Q: The target is acylphosphatase from Vagococcus acidifermentans: MPDFPETELIAKRLIFSGNVQGVGFRQQFSLIAKKVGVTGWVRNLPDGRVESLVQGTEEKIAFLISYMQQQKRLFIRDVAEEQRDVSSELSHFSILY

The starting binder is a nanobody, numbered sequentially along its chain: EVQLVESGGGLVQAGGSLRLSCAASGFTFSSKTMTWYRQAPGKEREWVAAILSSGDTFYADSVKGRFTISRDNSKNTVYLQMNSLKPEDTAVYYCNVPLRDSRGRLIFYWGQGTQVTVSS

Structure prediction before any mutation:
Amino acid sequence: MPDFPETELIAKRLIFSGNVQGVGFRQQFSLIAKKVGVTGWVRNLPDGRVESLVQGTEEKIAFLISYMQQQKRLFIRDVAEEQRDVSSELSHFSILY
Amino acid sequence: EVQLVESGGGLVQAGGSLRLSCAASGFTFSSKTMTWYRQAPGKEREWVAAILSSGDTFYADSVKGRFTISRDNSKNTVYLQMNSLKPEDTAVYYCNVPLRDSRGRLIFYWGQGTQVTVSS
């Protein structure tokens, strides 16, 4: 895996699988994303998964994922990551319903 | 082999201070985010503080203003200076690093923890 420069802004689509809906996932995700300065959004998918588009440095994104995986109430079976193009339109973090 | 070894815990009276250390080996320390977590009896493990390779720091609200995370890349060590300690800070404190494996997956490495006990 290529290492991104410490300050390089990247974007990733994240898909969280497991027992991840109805357990406060989106609220916790948004809280930590805002605290560390990750922008983008998070939403529930109809199939029971949680989807997010995150924009930030690799370190911040990895921290956010790590934080979520340590929450006992969130059984995260798998996290899929897909690189996406950075967008200047992603200026804040929101929960999409 | 990735190793994280915490030290510096102990028994301290409320209002006191402790400095925790986490010695790291088995990875390129200077380029990684280091994190402290804590777990009190009967509670979920709680994020405390993080320090990025840039030196940028982030804190849980419950410790902001009282705790300071720092790093010394020449010693592969991350520190947690804990001031104005309260009985609520009583917990086992864990050092953590998330690292990417060869397939790009995040694997989380934890130390054994160090006990902090704050008496009233």
């Amino acid at each position: 895996m290529p290492d991104f420069p410490e300050t390089e802004l990247i974007a990733k689509r994240l898909i969280f699988s497991g027992n991840v809906q109805g357990v406060g996932f989106r609220q916790q995700f948004s809280l930590i994303a805002k605290k560390v300065g990750v922008t983008g959004w998070v939403r529930n998918l109809p199939d029971g998964r949680v989807e997010s588009l995150v924009q930030g440095t690799e370190e911040k994104i990895a921290f956010l994922i790590s934080y979520m995986q340590q929450q006992k109430r969130l059984f995260i079976r798998d996290v899929a990551e897909e690189q996406r193009d950075v967008s200047s339109e992603l200026s804040h973090f929101s929960i999409l319903y | 082999e990735v190793q994280l070894v915490e030290s510096g815990g102990g028994l301290v009276q409320a209002g006191g201070s402790l400095r925790l250390s986490c010695a790291a080996s088995g990875f390129t320390f200077s380029s990684k985010t280091m994190t402290w977590y804590r777990q009190a009896p009967g509670k979920e493990r709680e994020w405390v503080a993080a320090i990025l390779s840039s030196g940028d720091t982030f804190y849980a609200d419950s410790v902001k203003g009282r705790f300071t995370i720092s790093r010394d890349n020449s010693k592969n060590t991350v520190y947690l200076q804990m001031n104005s300690l309260k009985p609520e800070d009583t917990a086992v404190y864990y050092c953590n690093v998330p690292l990417r494996d060869s397939r790009g997956r995040l694997i989380f490495y934890w130390g054994q923890g160090t006990q902090v006990t704050v008496s009233s």

A: All structures and changes in binding discussed here are computed predictions, not measurements.

Q: With R100H in the binder, is binding tightened or loosened?

A: Loosened, the prediction suggests. Arg100 in CDR3 forms salt bridges with target Glu58 and Glu81, despite lying near the target's like-charged Lys12. The shorter, mostly neutral histidine offers only a hydrogen bond to Glu81, so the lost charge pairing probably explains the drop.

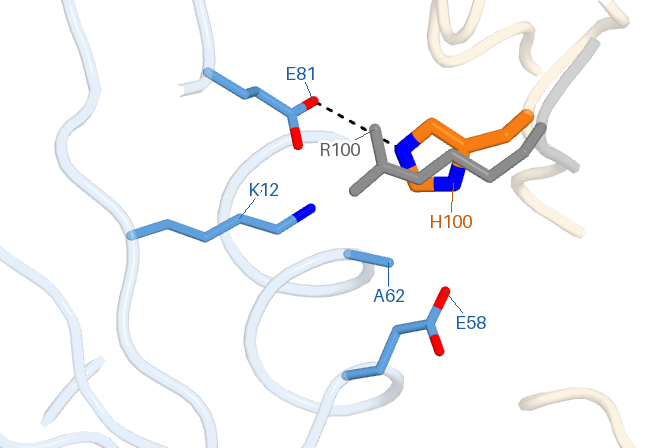
R100H with target Lys12, Glu58 and Glu81, showing the old side chain in gray, the new one in orange and target residues in blue. The close-ups each come from a single predicted structure, whose polar contacts are dashed; the description keeps to bonds found in a majority of the models.

Q: If S53V and G104S are the only differences from the starting design, does binding remain the same?

A: Yes, predicted binding is about the same. In CDR2, Val53 keeps the backbone hydrogen bond to target Glu59 and trades serine's side-chain bond for packing against target Glu6 and Glu59. Binder Thr33 loses its backbone bond to Glu59, while Ser104 in CDR3 only grazes target Glu81. The starting design remains the current lead.

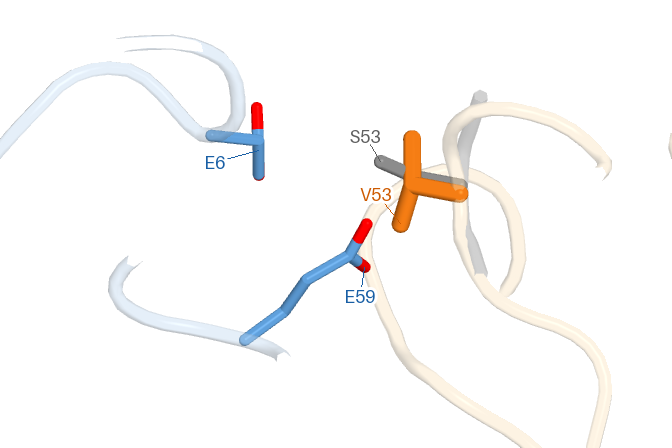
S53V beside target Glu6 and Glu59.

Q: Should S53M be considered a gain-of-binding substitution?

A: No, it is modelled as neutral. Methionine also preserves the backbone bond to target Glu59 and rests against that residue, which may offset the missing hydroxyl.

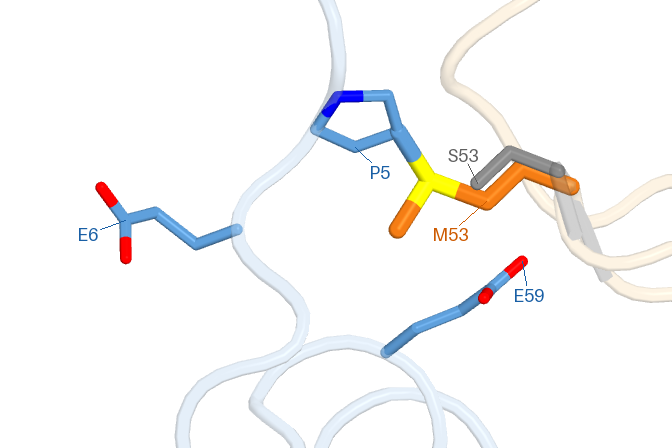
S53M with target Pro5, Glu6 and Glu59.

Q: Do P98R and R100M together compromise binding relative to the current lead?

A: Yes, severely, according to the prediction. In the lead's CDR3, Pro98 lies against target Ser66, and Arg100 pairs with target Glu58 and Glu81. This design cannot be placed reliably on the target. Methionine cannot form those salt bridges, and replacing proline may loosen the loop, but the two effects cannot be separated.

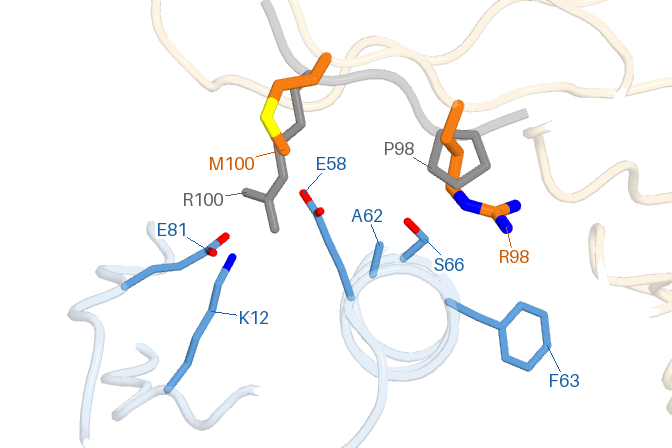
P98R and R100M with target Glu58, Ser66 and Glu81.

Q: Does binding get worse or better with T33Y?

A: Most likely neither, as modelled. Thr33 in CDR1 bonds to target Glu59 through both backbone and side chain. Tyrosine keeps the backbone bond, lies against target Glu59, Ala62 and Phe63, and hydrogen-bonds to target Ser66. These added contacts bring no net advantage, so threonine stays.

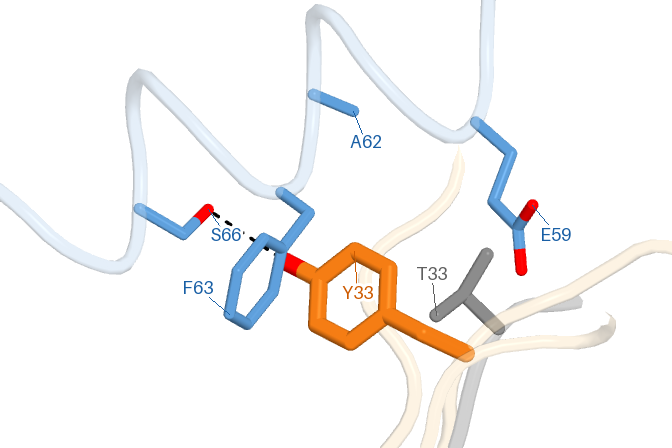
T33Y among target Glu59, Ala62, Phe63 and Ser66.

Q: Is G104Y harmful or helpful to the complex?

A: Neither; the computed effect is roughly neutral. Binder Gly104 has no stable partner, whereas tyrosine reaches target Met1. Chain ends are often mobile, so that contact may be worth little.

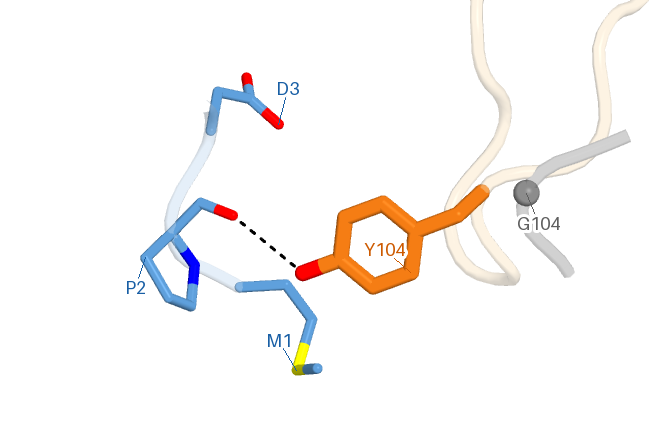
G104Y near target Met1, Pro2 and Asp3.

Q: With L52R and L106K, does binding tighten or loosen?

A: It is predicted to loosen greatly, and no dependable binding geometry emerges. In the current lead, Leu52 in CDR2 rests on target Glu59 and Lys60, and Leu106 in CDR3 covers target Ala62 and Ile65. Positive charges may suit these packing sites poorly, though either substitution could be responsible.

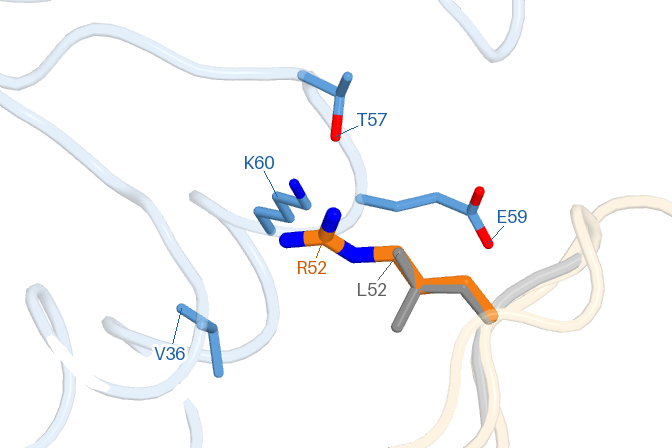
L52R overlaid on the earlier design's pose, with target Val36, Glu59 and Lys60.

Q: If only F58E and Y59W change, does binding remain the same?

A: Yes, it is expected to stay about level. Phe58 in CDR2 packs against target Lys35 and Val36. Glutamate gives up Val36 but still lies along Lys35 and adds a salt bridge to it, plausibly an even trade. Binder Tyr59 only brushes Lys35, and its tryptophan replacement finds no lasting contact. Binder Thr33 also picks up target Phe63.

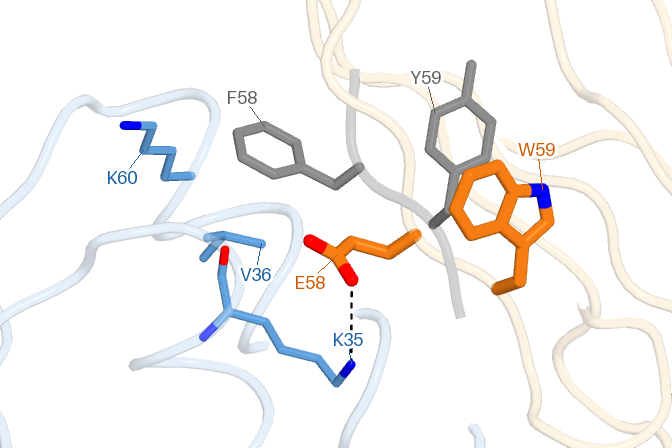
F58E and Y59W with target Lys35, Val36 and Lys60.

Q: Does L52K count as a gain-of-binding substitution?

A: No, predicted binding falls sharply, leaving no trustworthy pose. Here a change at binder Leu52 is enough by itself. Although its target neighbours Glu59 and Lys60 are charged, leucine probably packs on their hydrocarbon stems, where another lysine could be costly to bury or repelled by Lys60.

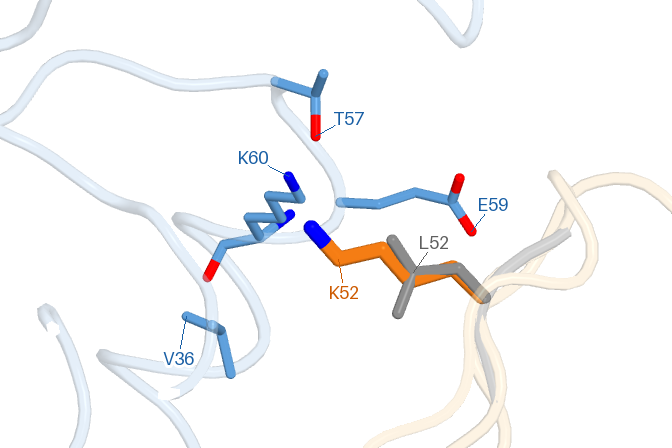
L52K overlaid on the earlier design's pose, with target Thr57, Glu59 and Lys60.

Q: Does T35G compromise binding?

A: No, it matches the current lead in the prediction. Thr35 in CDR1 makes only glancing contact with target Phe63, and glycine makes no steady contact, so there seems little to lose.

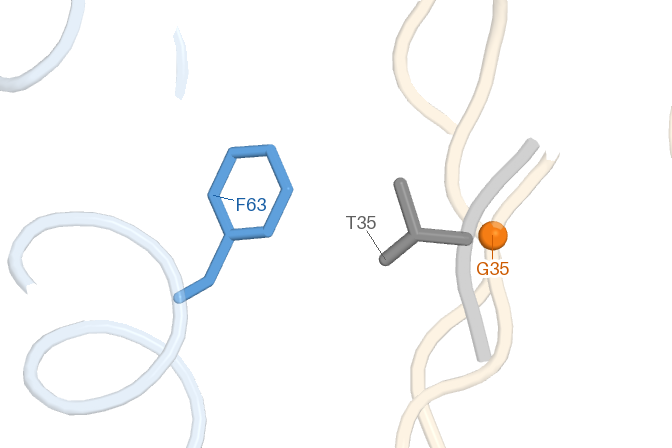
T35G beside target Phe63.

Q: Is binding worse or better with F58D?

A: Worse, the prediction indicates. Like glutamate, aspartate at binder position 58 touches target Lys35 and forms a salt bridge with it but loses target Val36, and binder Thr33 again gains target Phe63. The contacts do not explain the difference. Aspartate's shorter reach might matter, but the glutamate design also carries Y59W.

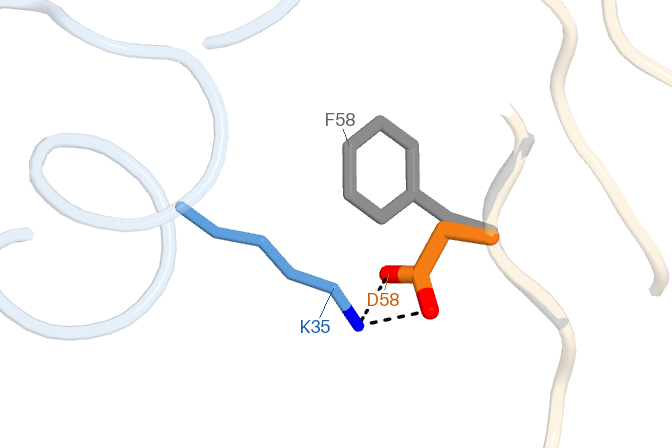
F58D with target Lys35, the old binder overlaid on the new pose.

Q: Does F58R harm or help the complex?

A: It is predicted to do great harm, and its placement is uncertain. Arginine removes the ring lying on target Lys35 and Val36 and probably brings a positive charge too near that lysine.

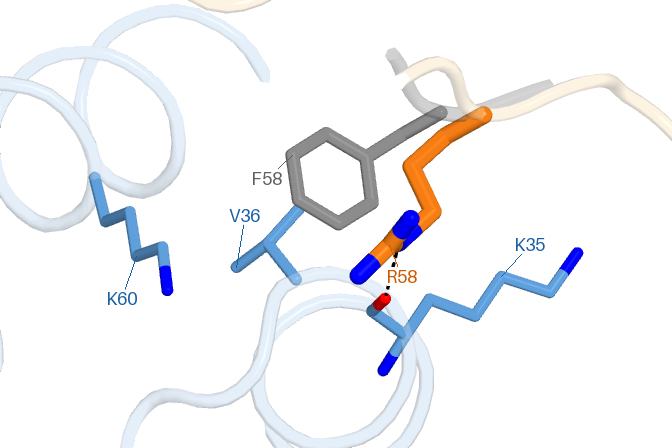
F58R with target Lys35, Val36 and Lys60.

Q: With L52N and F58S, is binding tightened or loosened?

A: Much loosened, by the look of the prediction, which yields no reliable pose. Smaller polar side chains replace both the leucine on target Glu59 and Lys60 and the phenylalanine on target Lys35 and Val36, presumably stripping away much of CDR2's packing. The starting design is still the current lead.

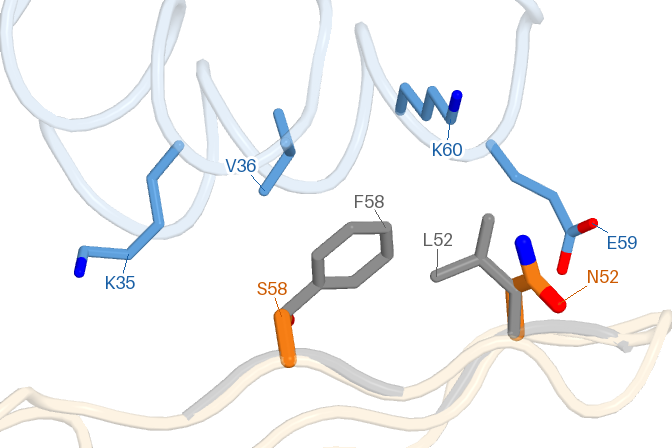
L52N and F58S overlaid on the earlier design's pose, with target Lys35, Val36, Glu59 and Lys60.

Q: If S53Y and L106I are the only differences, does binding remain the same?

A: No, it is predicted to increase, and this design becomes the current lead. Binder Tyr53 loses serine's side-chain bond to target Glu59, keeps the backbone bond, and leans on target Glu6 and Glu59. Binder Ile106 retains target Ile65 but not Ala62. Elsewhere, binder Asp56 gains a salt bridge with target Lys60, while binder Thr33 loses its bonds to Glu59. Neither substitution can take the credit alone.

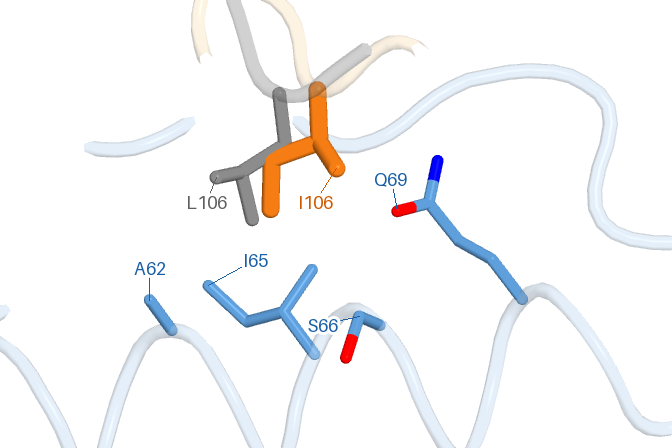
L106I with target Ala62, Ile65, Ser66 and Gln69.

Q: Should F58H on this lead be considered a gain of binding?

A: No, it brings a large predicted loss, with no convincing pose. Histidine is aromatic but smaller and more polar than phenylalanine, which suggests that a ring alone does not satisfy target Lys35 and Val36.

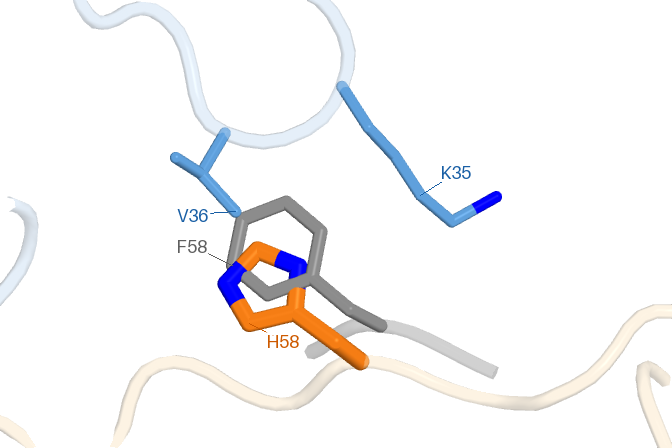
F58H beside target Lys35 and Val36.

Q: Does F108D compromise binding relative to the current lead?

A: No, it is a predicted improvement and is carried forward. Phe108 in CDR3 lies over target Ser66, Gln69 and Gln70, whereas aspartate hydrogen-bonds to Ser66 and Gln70. This polar stretch of helix seems to prefer a hydrogen-bond acceptor to a hydrophobic ring. Binder Ile106 also gains a backbone bond to Gln69 and binder Tyr53 reaches target Thr7, although the bridge from binder Asp56 to target Lys60 disappears.

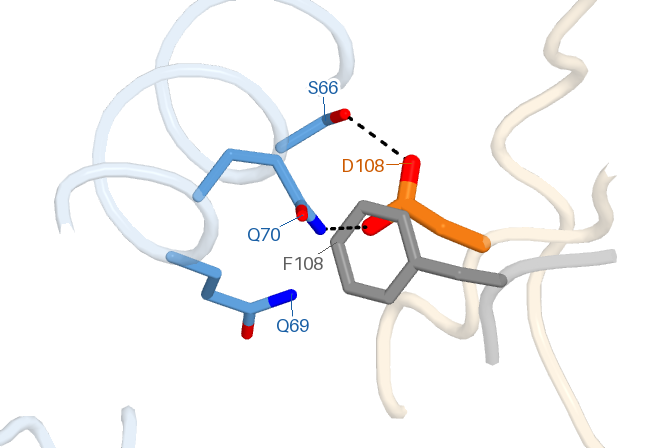
F108D with target Ser66, Gln69 and Gln70.

Q: Does binding get worse or better with Y53S, a return to the original residue?

A: Better, as modelled, making this the current lead. Binder Tyr53 packs against target Phe4, Thr7 and Glu59. Serine gives that up but again bonds to Glu59 through both side chain and backbone. That bond may outweigh the packing here, though valine and methionine are tolerated in the starting background.

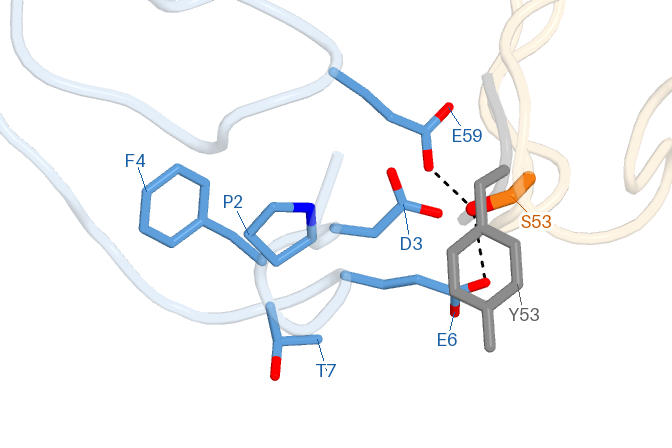
Y53S with target Phe4, Thr7 and Glu59.

Q: Are T33S and S53K together harmful or helpful?

A: Harmful, the prediction says. Binder Ser33 scarcely reaches target Glu59, losing threonine's hydrogen bonds, and binder Lys53 keeps the backbone bond and lies against Glu59 without forming a salt bridge. Thinner hydrogen bonding around that glutamate is the likely cause, though each substitution's share is unknown.

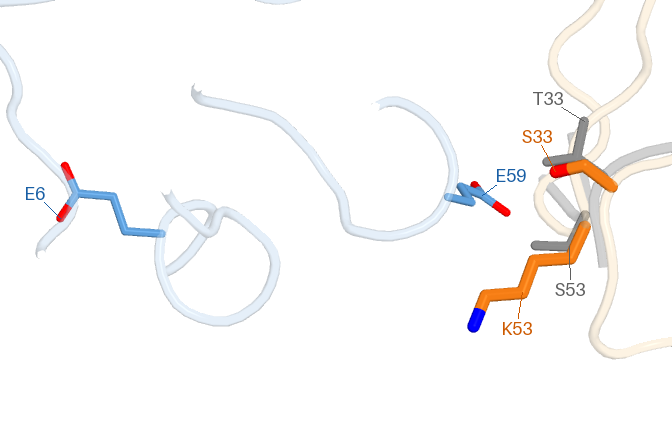
T33S and S53K with target Glu6 and Glu59.

Q: With T33Y on the current lead, is binding tightened or loosened?

A: Loosened, in this prediction, so Thr33 stays. Tyrosine again trades the side-chain bond to target Glu59 for packing on target Glu59, Ala62 and Phe63, but now bonds to the backbone of Ala62 and Phe63 instead of to target Ser66. Binder Thr35 and Glu44 gain contacts with target Phe63 and Lys72, respectively. The contacts do not clearly explain why a substitution that is neutral in the starting design costs something here.

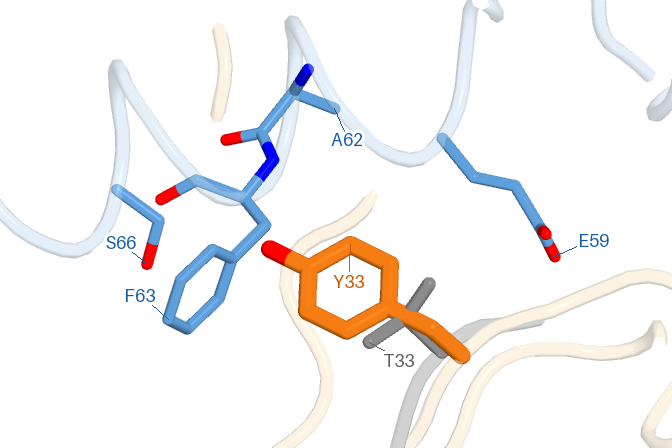
T33Y with target Glu59, Ala62, Phe63 and Ser66.

Q: Which design is best overall?

A: The one carrying L106I and F108D, which is predicted to bind far better than the start and has a confidently modelled interface: EVQLVESGGGLVQAGGSLRLSCAASGFTFSSKTMTWYRQAPGKEREWVAAILSSGDTFYADSVKGRFTISRDNSKNTVYLQMNSLKPEDTAVYYCNVPLRDSRGRIIDYWGQGTQVTVSS

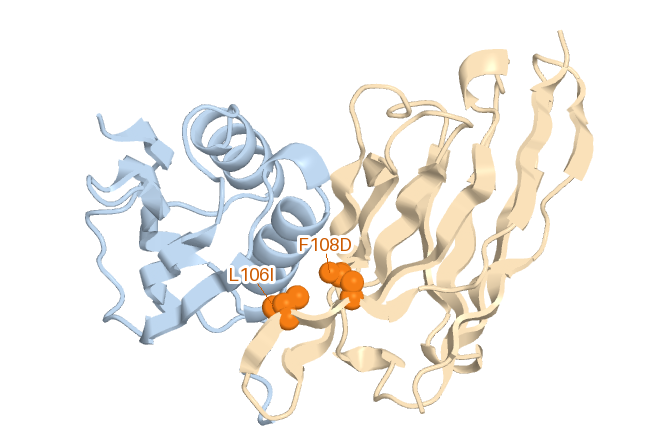
The final complex, with the target pale blue, the binder pale orange and the L106I and F108D side chains as orange spheres.

Q: What does this target want from a binder?

A: The predictions favor hydrophobic packing on its helices, supported by well-placed polar bonds. Binder Leu52 covers target Glu59 and Lys60, binder Phe58 covers target Lys35 and Val36, and binder Ile106 meets target Ala62, Ile65 and Ser66. Binder Trp47 and Ala50 sit against target Phe63, and binder Tyr37 and Trp110 against target Gln70, although no design varies them.

For polar contacts, they favor small hydroxyl side chains at binder positions 33 and 53 for target Glu59, arginine at 100 for target Glu58 and Glu81, and aspartate at 108 for target Ser66 and Gln70. They argue against positive charge at binder positions 52 and 58, against histidine or short polar residues at 58, and against replacing Arg100. Extra bulk at 33 or 104 adds contacts without improving predicted binding.